The target is the flavin prenyltransferase UbiX, or possibly one domain of it. The site of interest is a surface of strands, loops and helical segments, and the binder is an antibody Fv. Every structure and binding effect described here comes from computation, not measurement.

Target sequence: MSVIIAITGASGIVLAERLIEELSKIKNIEIYTIISKNAENIMNYETFDIEKVRRLSGYIYREDELDAEISSSSFIADAMVIVPCSMKTLSSIANGFSDNLITRVAENILKLNKKLVVVPRDTPLSLNAIENMRKLKLQNALILPPNMAYYYKPKTVDDVTNFFVGKILDALGIENKLYERWKCQGFD

Starting design: VH: QVQLVESGGGVVQPGRSLRLSCAASGFTVNEVRMHWVRQAPGKGLEWVAVIQPISGPTSYIESVKGRFTISRDNSKNTLYLQMNSLRVEDTAVYYCALVESYNGKLLINWGQGTLVTVSS VL: DVVMTQSPLSLAVTLGQPASISCRSTQSTPKDRLFYQYNWFQQRPGQSPRRLIYKISNRDSGVPDRFSGSESGTDFTLKISRVEAEDVGLYYCMQMRPSRWTFGQGTKVEIK

Backbone model:
């Protein structure tokens, strides 16, 4: 399974680091990581281990590498996750603007009906952001905003991080036990 | 443990066809990237072809495009190389190889090779 | 197309002495190396290839520490700090892309 992880300039880049770490533990998952310039700027303000990401990724790219083979029709990944997804990246993909490696790969994923998971992060959301999420959903992207949930009774920041990474893994169809799942009351 | 066993090599005349097989165990051929690599007698390694996992896009070295076809049969867990319109310069030991990923490292496993000799 | 050029193509070394093999890529910029993997392979007589070095300088599992890899500019270097009898064989650099592998011509290493 070939998975592309795109890290863009929004709060929550730790989700990408943790996702890459979990994926790297699974045999036969090839990880292709793309890092935007704005994501590099976020690394100055948020805890993020760039050396771990470079070590655990099979391949790593910058967003300006427009001739990278992962943008080619001769190379087709099985899934793409944009985590976190900036409002700029969201808008570009929703409206078919393919000016960098991340948006070109996302366009190919959508064209070929491959799985695209988008983790949009902004608070509050503008009308334009909501409309762009709707447009991507109409193209069968999975929209997975990092909305808070407390039913698993988190005690640490890591518990919250693991919850969202677990949700992303669920979206990829990857079995995991990163969070306690909701149980139906009245059934054994 | 990963095991790859090539077969189907032999002596053939130019213009004829052969199909090489690579029987796999210890992994599922549909889930990994697989390659064919050849080595002419006394020469270096030359990459021939790749098949991507699942959806199966293929790529070939220019000298074999239109003549060779890489494929797999998931029910037999086997990789194939169909070689048509064989030429003397196709004479080589043919290896299959696979790429796995674990802990951020791409793991490469090779078969033992099978000899194809193209001569009149 | 990418070409990988090795030097020397043949190398005779006294047992216990160092050996060095260089490889040059026609893709010239250090920026391009972020998405290409460069490997070194050993092929002993009558055997399948075995990877020694991945990602330019990392030893593969079970590879003795006398083998090391480095880079300078467009050149990649494999070094053997002290050649042993078991090191006889062919050595290849390789650029690994998801849809294509490109090998150097090979370097034959022999004991004097």

Numbering is sequential along each chain. Antibody residues are marked VH or VL, and unmarked residues belong to the target.

## Variant 1

VH S101Y and VH G104W enlarge two CDR-H3 residues. Their original contacts are unknown, because the starting design has no reliable pose. Claim: this variant and the starting design are predicted to bind about equally. True or false?

Prediction: False; the variant binds worse. Its pose is also uncertain, so contacts cannot explain the decline, and neither replacement can be singled out.

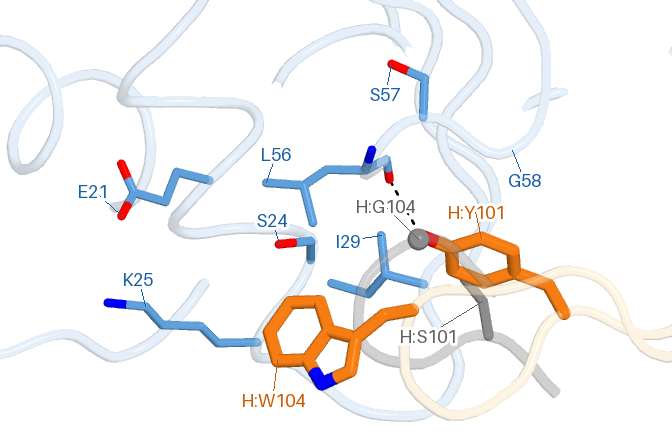
VH S101Y and VH G104W near target S24, K25, I29 and L56, with old side chains gray, new ones orange and target residues blue. Dashes in these pictures mark polar contacts in a single prediction; the text follows the consensus of the predictions, so the two can differ.

## Variant 2

VH G104D puts an acid in place of the same glycine, whose contacts are still unknown. Does predicted binding survive intact?

Prediction: No, it weakens. No dependable pose emerges, though the loop may need glycine's small size or flexibility.

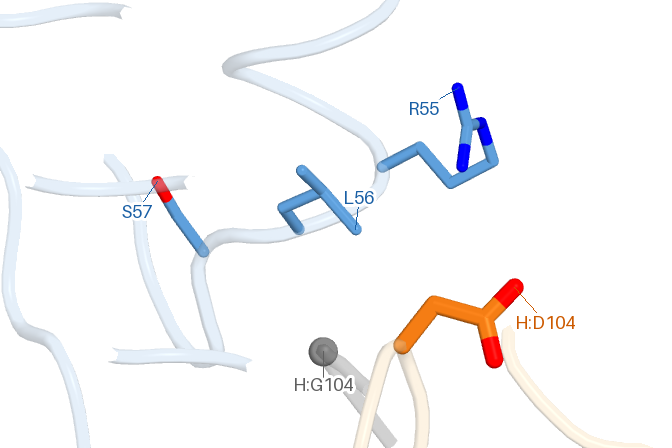
VH G104D with target R55, L56 and S57.

## Variant 3

VH S55G removes a small polar side chain, with no established contacts, from CDR-H2. Describe the change in predicted affinity.

Prediction: Affinity rises, and this variant becomes the running best. A credible pose appears, with VH G55 just grazing I76. So light a contact explains little; added flexibility may help the loop settle.

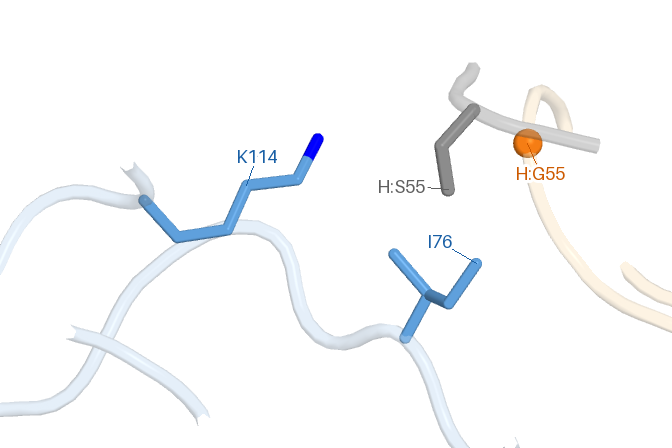
VH S55G with target I76 and K114.

## Variant 4

In the running best, VH G104 lightly brushes S24, R55, L56 and S57. Assuming the VH G104F variant were built, would it be expected to bind better?

Prediction: Probably not; it would fall far short. The pose becomes unreliable. The glycine seems to occupy a tight spot with no room for a ring.

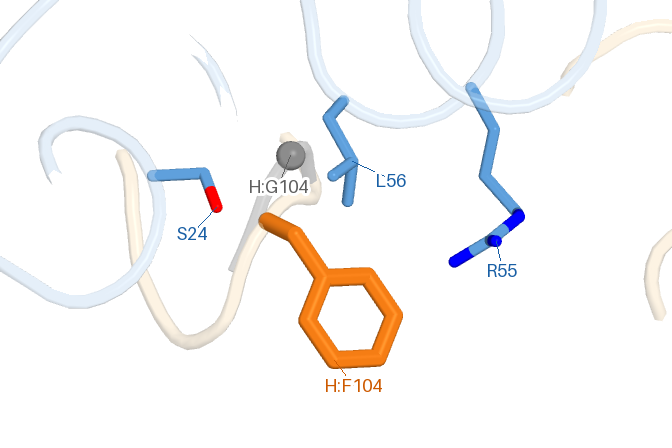
VH G104F with target S24, R55 and L56.

## Variant 5

VH S101 hydrogen-bonds through its backbone to N28 and through its side chain to the I29 backbone. VH Y102 rests against K25 and K27. Predict the consequence of VH S101G with VH Y102T for target engagement.

Prediction: Probably much weaker engagement, with no trustworthy pose. Losing the serine hydroxyl, loosening the backbone or shrinking the surface against the lysines could each contribute.

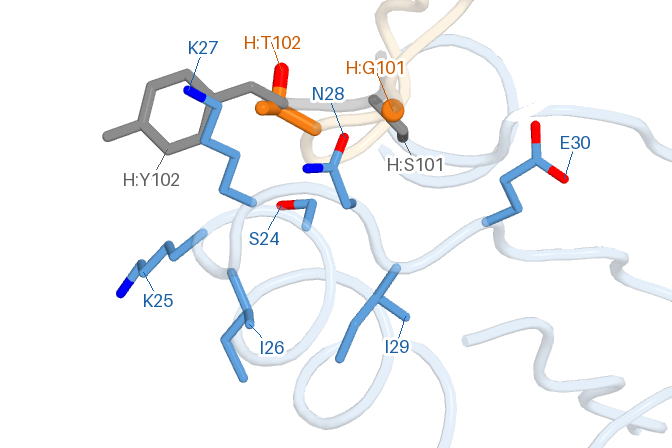
VH S101G and VH Y102T, laid onto the earlier pose, beside target S24 through E30.

## Variant 6

VL K55, in CDR-L2, donates hydrogen bonds to the backbone of R54, R55 and S57. Is the VL K55R variant predicted to bind worse than the running best?

Prediction: Yes, far worse, and its placement becomes uncertain. Arginine keeps the charge, but its broad, flat tip probably fits these carbonyls less well than lysine's compact amine.

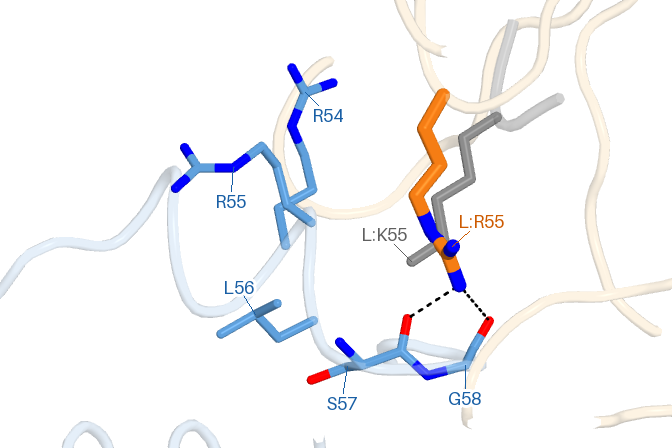
VL K55R with target R54 through G58.

## Variant 7

VH L106, in CDR-H3, leans on Y59. Claim: the VH L106F variant and the running best have about equal predicted affinity. True or false?

Prediction: False; the variant binds better and is carried forward. The ring covers E30 and G58 as well as Y59, although VL F35 loses touch with I60. A flat side chain plausibly suits the surface left open by G58.

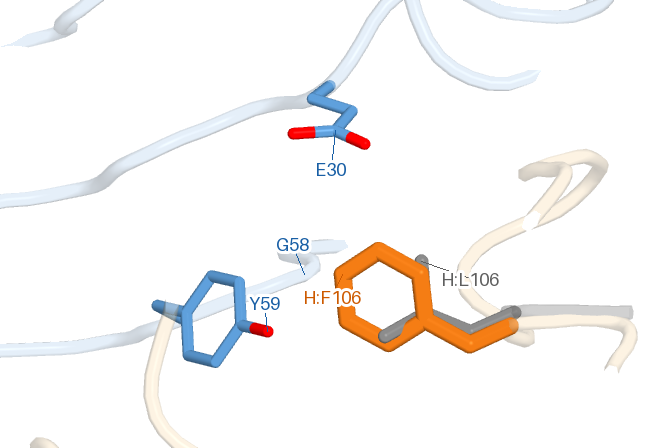
VH L106F with target E30, G58 and Y59.

## Variant 8

VH G104 still skims S24, R55, L56 and S57. Does predicted binding come through VH G104T intact?

Prediction: No, it weakens sharply, and the pose is no longer credible. Acidic, aromatic and small branched replacements have all fared worse, suggesting a need for minimal bulk or a backbone shape that favors glycine.

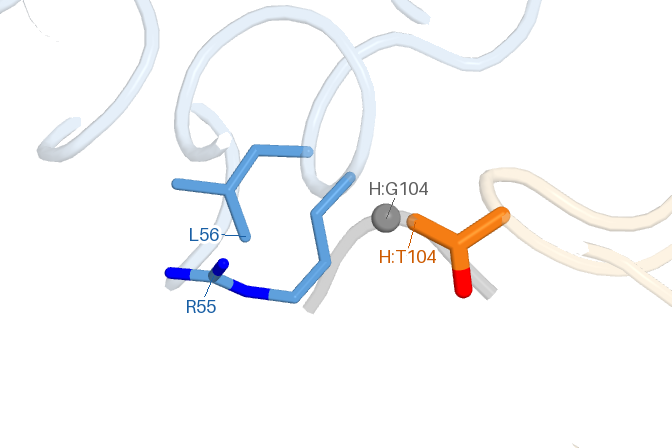
VH G104T with target R55 and L56.

## Variant 9

VH F106 covers E30, G58 and Y59, while VL P98, in CDR-L3, nestles against Y32 and Y59. Describe the change in predicted affinity from VH F106L with VL P98D.

Prediction: Affinity falls, and the pose shifts. VH L106 only grazes G58. VL D98 lies against Y61, A68 and E69, hydrogen-bonding to Y61 and the E69 backbone, but brings its negative charge close to that of E69.

VH R33 gains packing and a hydrogen bond with Y59, and VH Q52 bonds to E69, while VL R97 loses its salt bridge to E69. Repulsion and lost packing probably outweigh the new bonds; leucine was already the poorer choice at VH 106.

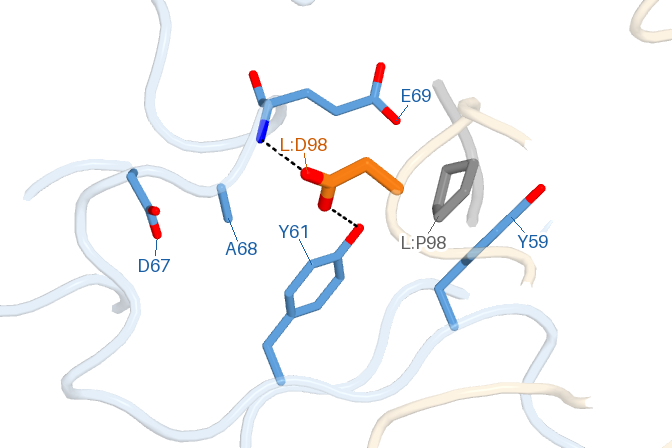
VL P98D, with the old binder laid onto the new pose, beside target Y59, Y61, D67, A68 and E69.

## Variant 10

VH F106Y and VL P98S alter the same two residues, which flank Y59 in the running best. If built, would this variant be expected to bind better?

Prediction: Probably not; it would fall far short, with no settled pose. The added tyrosine hydroxyl may be hard to bury, or serine may lack proline's rigidity and nonpolar surface. The two effects are not separated.

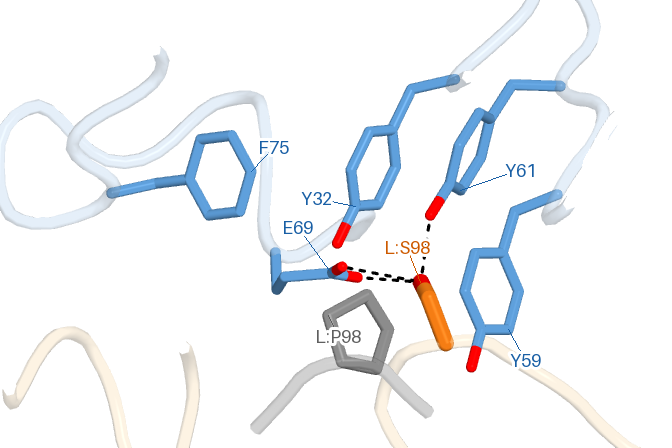
VL P98S with target Y32, Y59, Y61, E69 and F75.

## Variant 11

VL F35, in CDR-L1, touches Y61 and E65. Predict the consequence of VL F35P for target engagement.

Prediction: Probably stronger engagement, making this the running best. Proline keeps only the Y61 contact, so the contacts do not explain the gain. It may stiffen the loop in a useful shape.

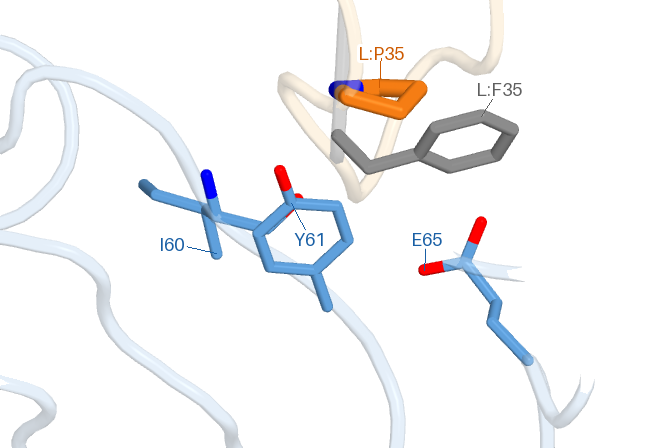
VL F35P with target I60, Y61 and E65.

## Variant 12

VH G55 now makes no steady contact, and VL S99 hydrogen-bonds to E69. VH G55S restores the original serine, alongside VL S99I. Is this variant predicted to bind worse than the running best?

Prediction: No, it is better, and both replacements stay. VH S55 hydrogen-bonds to K114. VL I99 bonds to E69 through its backbone and lies against E69 and S74. VH Q52 gains bonds to the S74 and I76 backbone, and VH I54 meets M1, while VH P57 leaves S74.

Added packing may drive the gain. Since glycine was earlier preferred at VH 55, serine either suits the altered context or is carried by its partner.

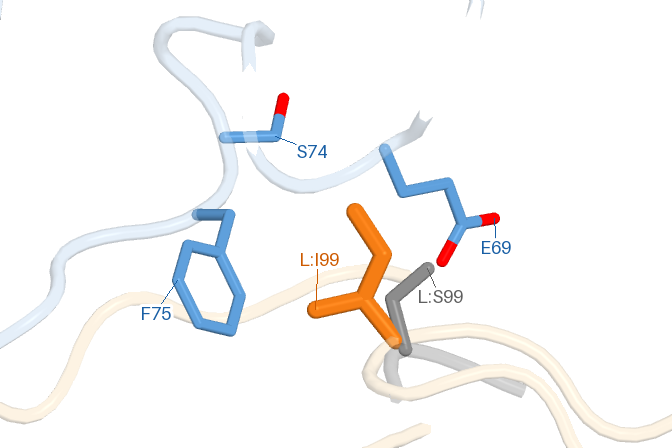
VL S99I with target E69, S74 and F75.

## Variant 13

VH P57 sits against I76, and VH Y102 against K25 and K27. Claim: VH P57A with VH Y102L leaves predicted affinity about unchanged. True or false?

Prediction: False; the variant binds better and becomes the running best. Both new residues keep the old partners. Hydrogen bonds appear from VH R33 to S2, from VH E100 to N28, and between the backbones of VL L34 and I60. The loops may seat better, though neither replacement can be credited alone.

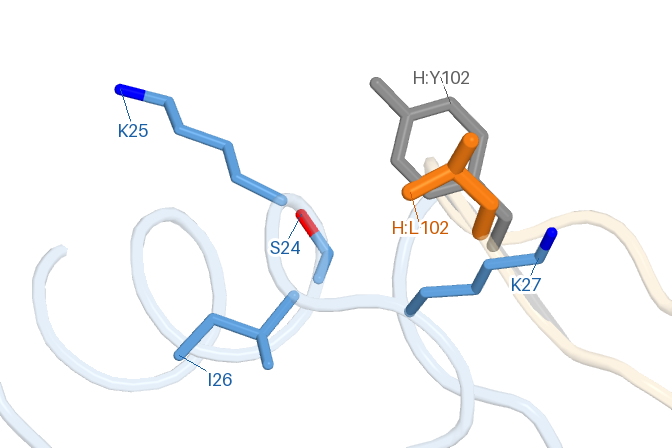
VH Y102L with target S24, K25, I26 and K27.

## Variant 14

VH S59 only brushes S74, and VL R97 lies along E69. Does predicted binding survive VH S59N with VL R97D intact?

Prediction: No, it weakens. VH N59 sits more fully against S74, but VL D97 puts an acid beside E69. VL R33 gains contact with Y61 and VL Y36 with R54, while hydrogen bonds from VH R33 to S2 and from VH Q52 to S74 and I76 disappear. Charge repulsion is a likely, though not isolated, cause.

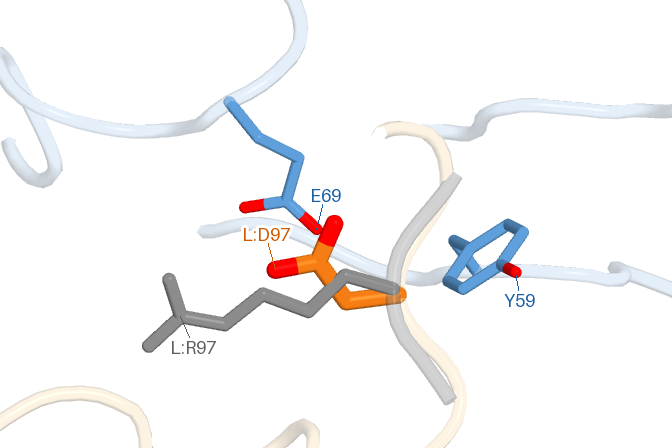
VL R97D with target Y59 and E69.

## What the target wants

The overall best is variant 13, which has a confidently modelled interface and far better predicted binding than the start. It carries VH P57A, VH Y102L, VH L106F, VL F35P and VL S99I.

Final design: VH: QVQLVESGGGVVQPGRSLRLSCAASGFTVNEVRMHWVRQAPGKGLEWVAVIQPISGATSYIESVKGRFTISRDNSKNTLYLQMNSLRVEDTAVYYCALVESLNGKFLINWGQGTLVTVSS VL: DVVMTQSPLSLAVTLGQPASISCRSTQSTPKDRLPYQYNWFQQRPGQSPRRLIYKISNRDSGVPDRFSGSESGTDFTLKISRVEAEDVGLYYCMQMRPIRWTFGQGTKVEIK

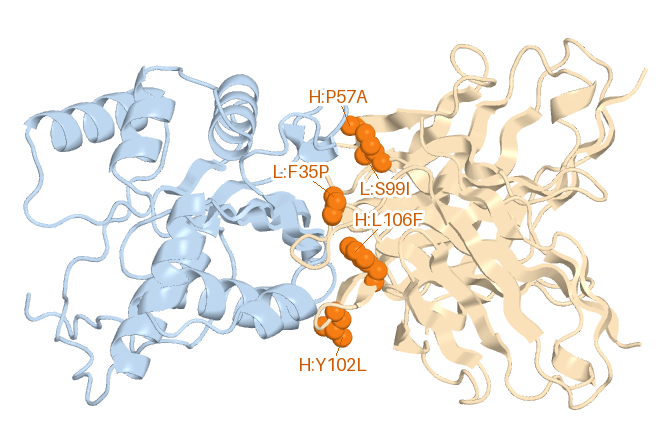
The final complex, with the target pale blue, the binder pale orange and side chains that differ from the start as orange spheres.

The predictions favor hydrogen bonds to the target's exposed backbone: from VH S101 at N28 and I29, VH N103 at S24, VH Q52 at S74 and I76, VL K55 at R55 and S57, and VL L34 at I60. Salt bridges accompany them, joining VH R33 to E30, VH E100 to K27 and VL R33 to E65.

They also favor well-fitted nonpolar side chains: phenylalanine at VH 106 over G58 and Y59, proline at VL 98 against Y32, Y59 and F75, and proline at VL 35 against Y61. Leucine at VH 102 and isoleucine at VL 99 fit too, though each arrived with another replacement.

The predictions argue against replacing the glycine at VH 104, swapping lysine for arginine at VL 55 and, less cleanly, placing acids at VL 97 or VL 98, next to E69.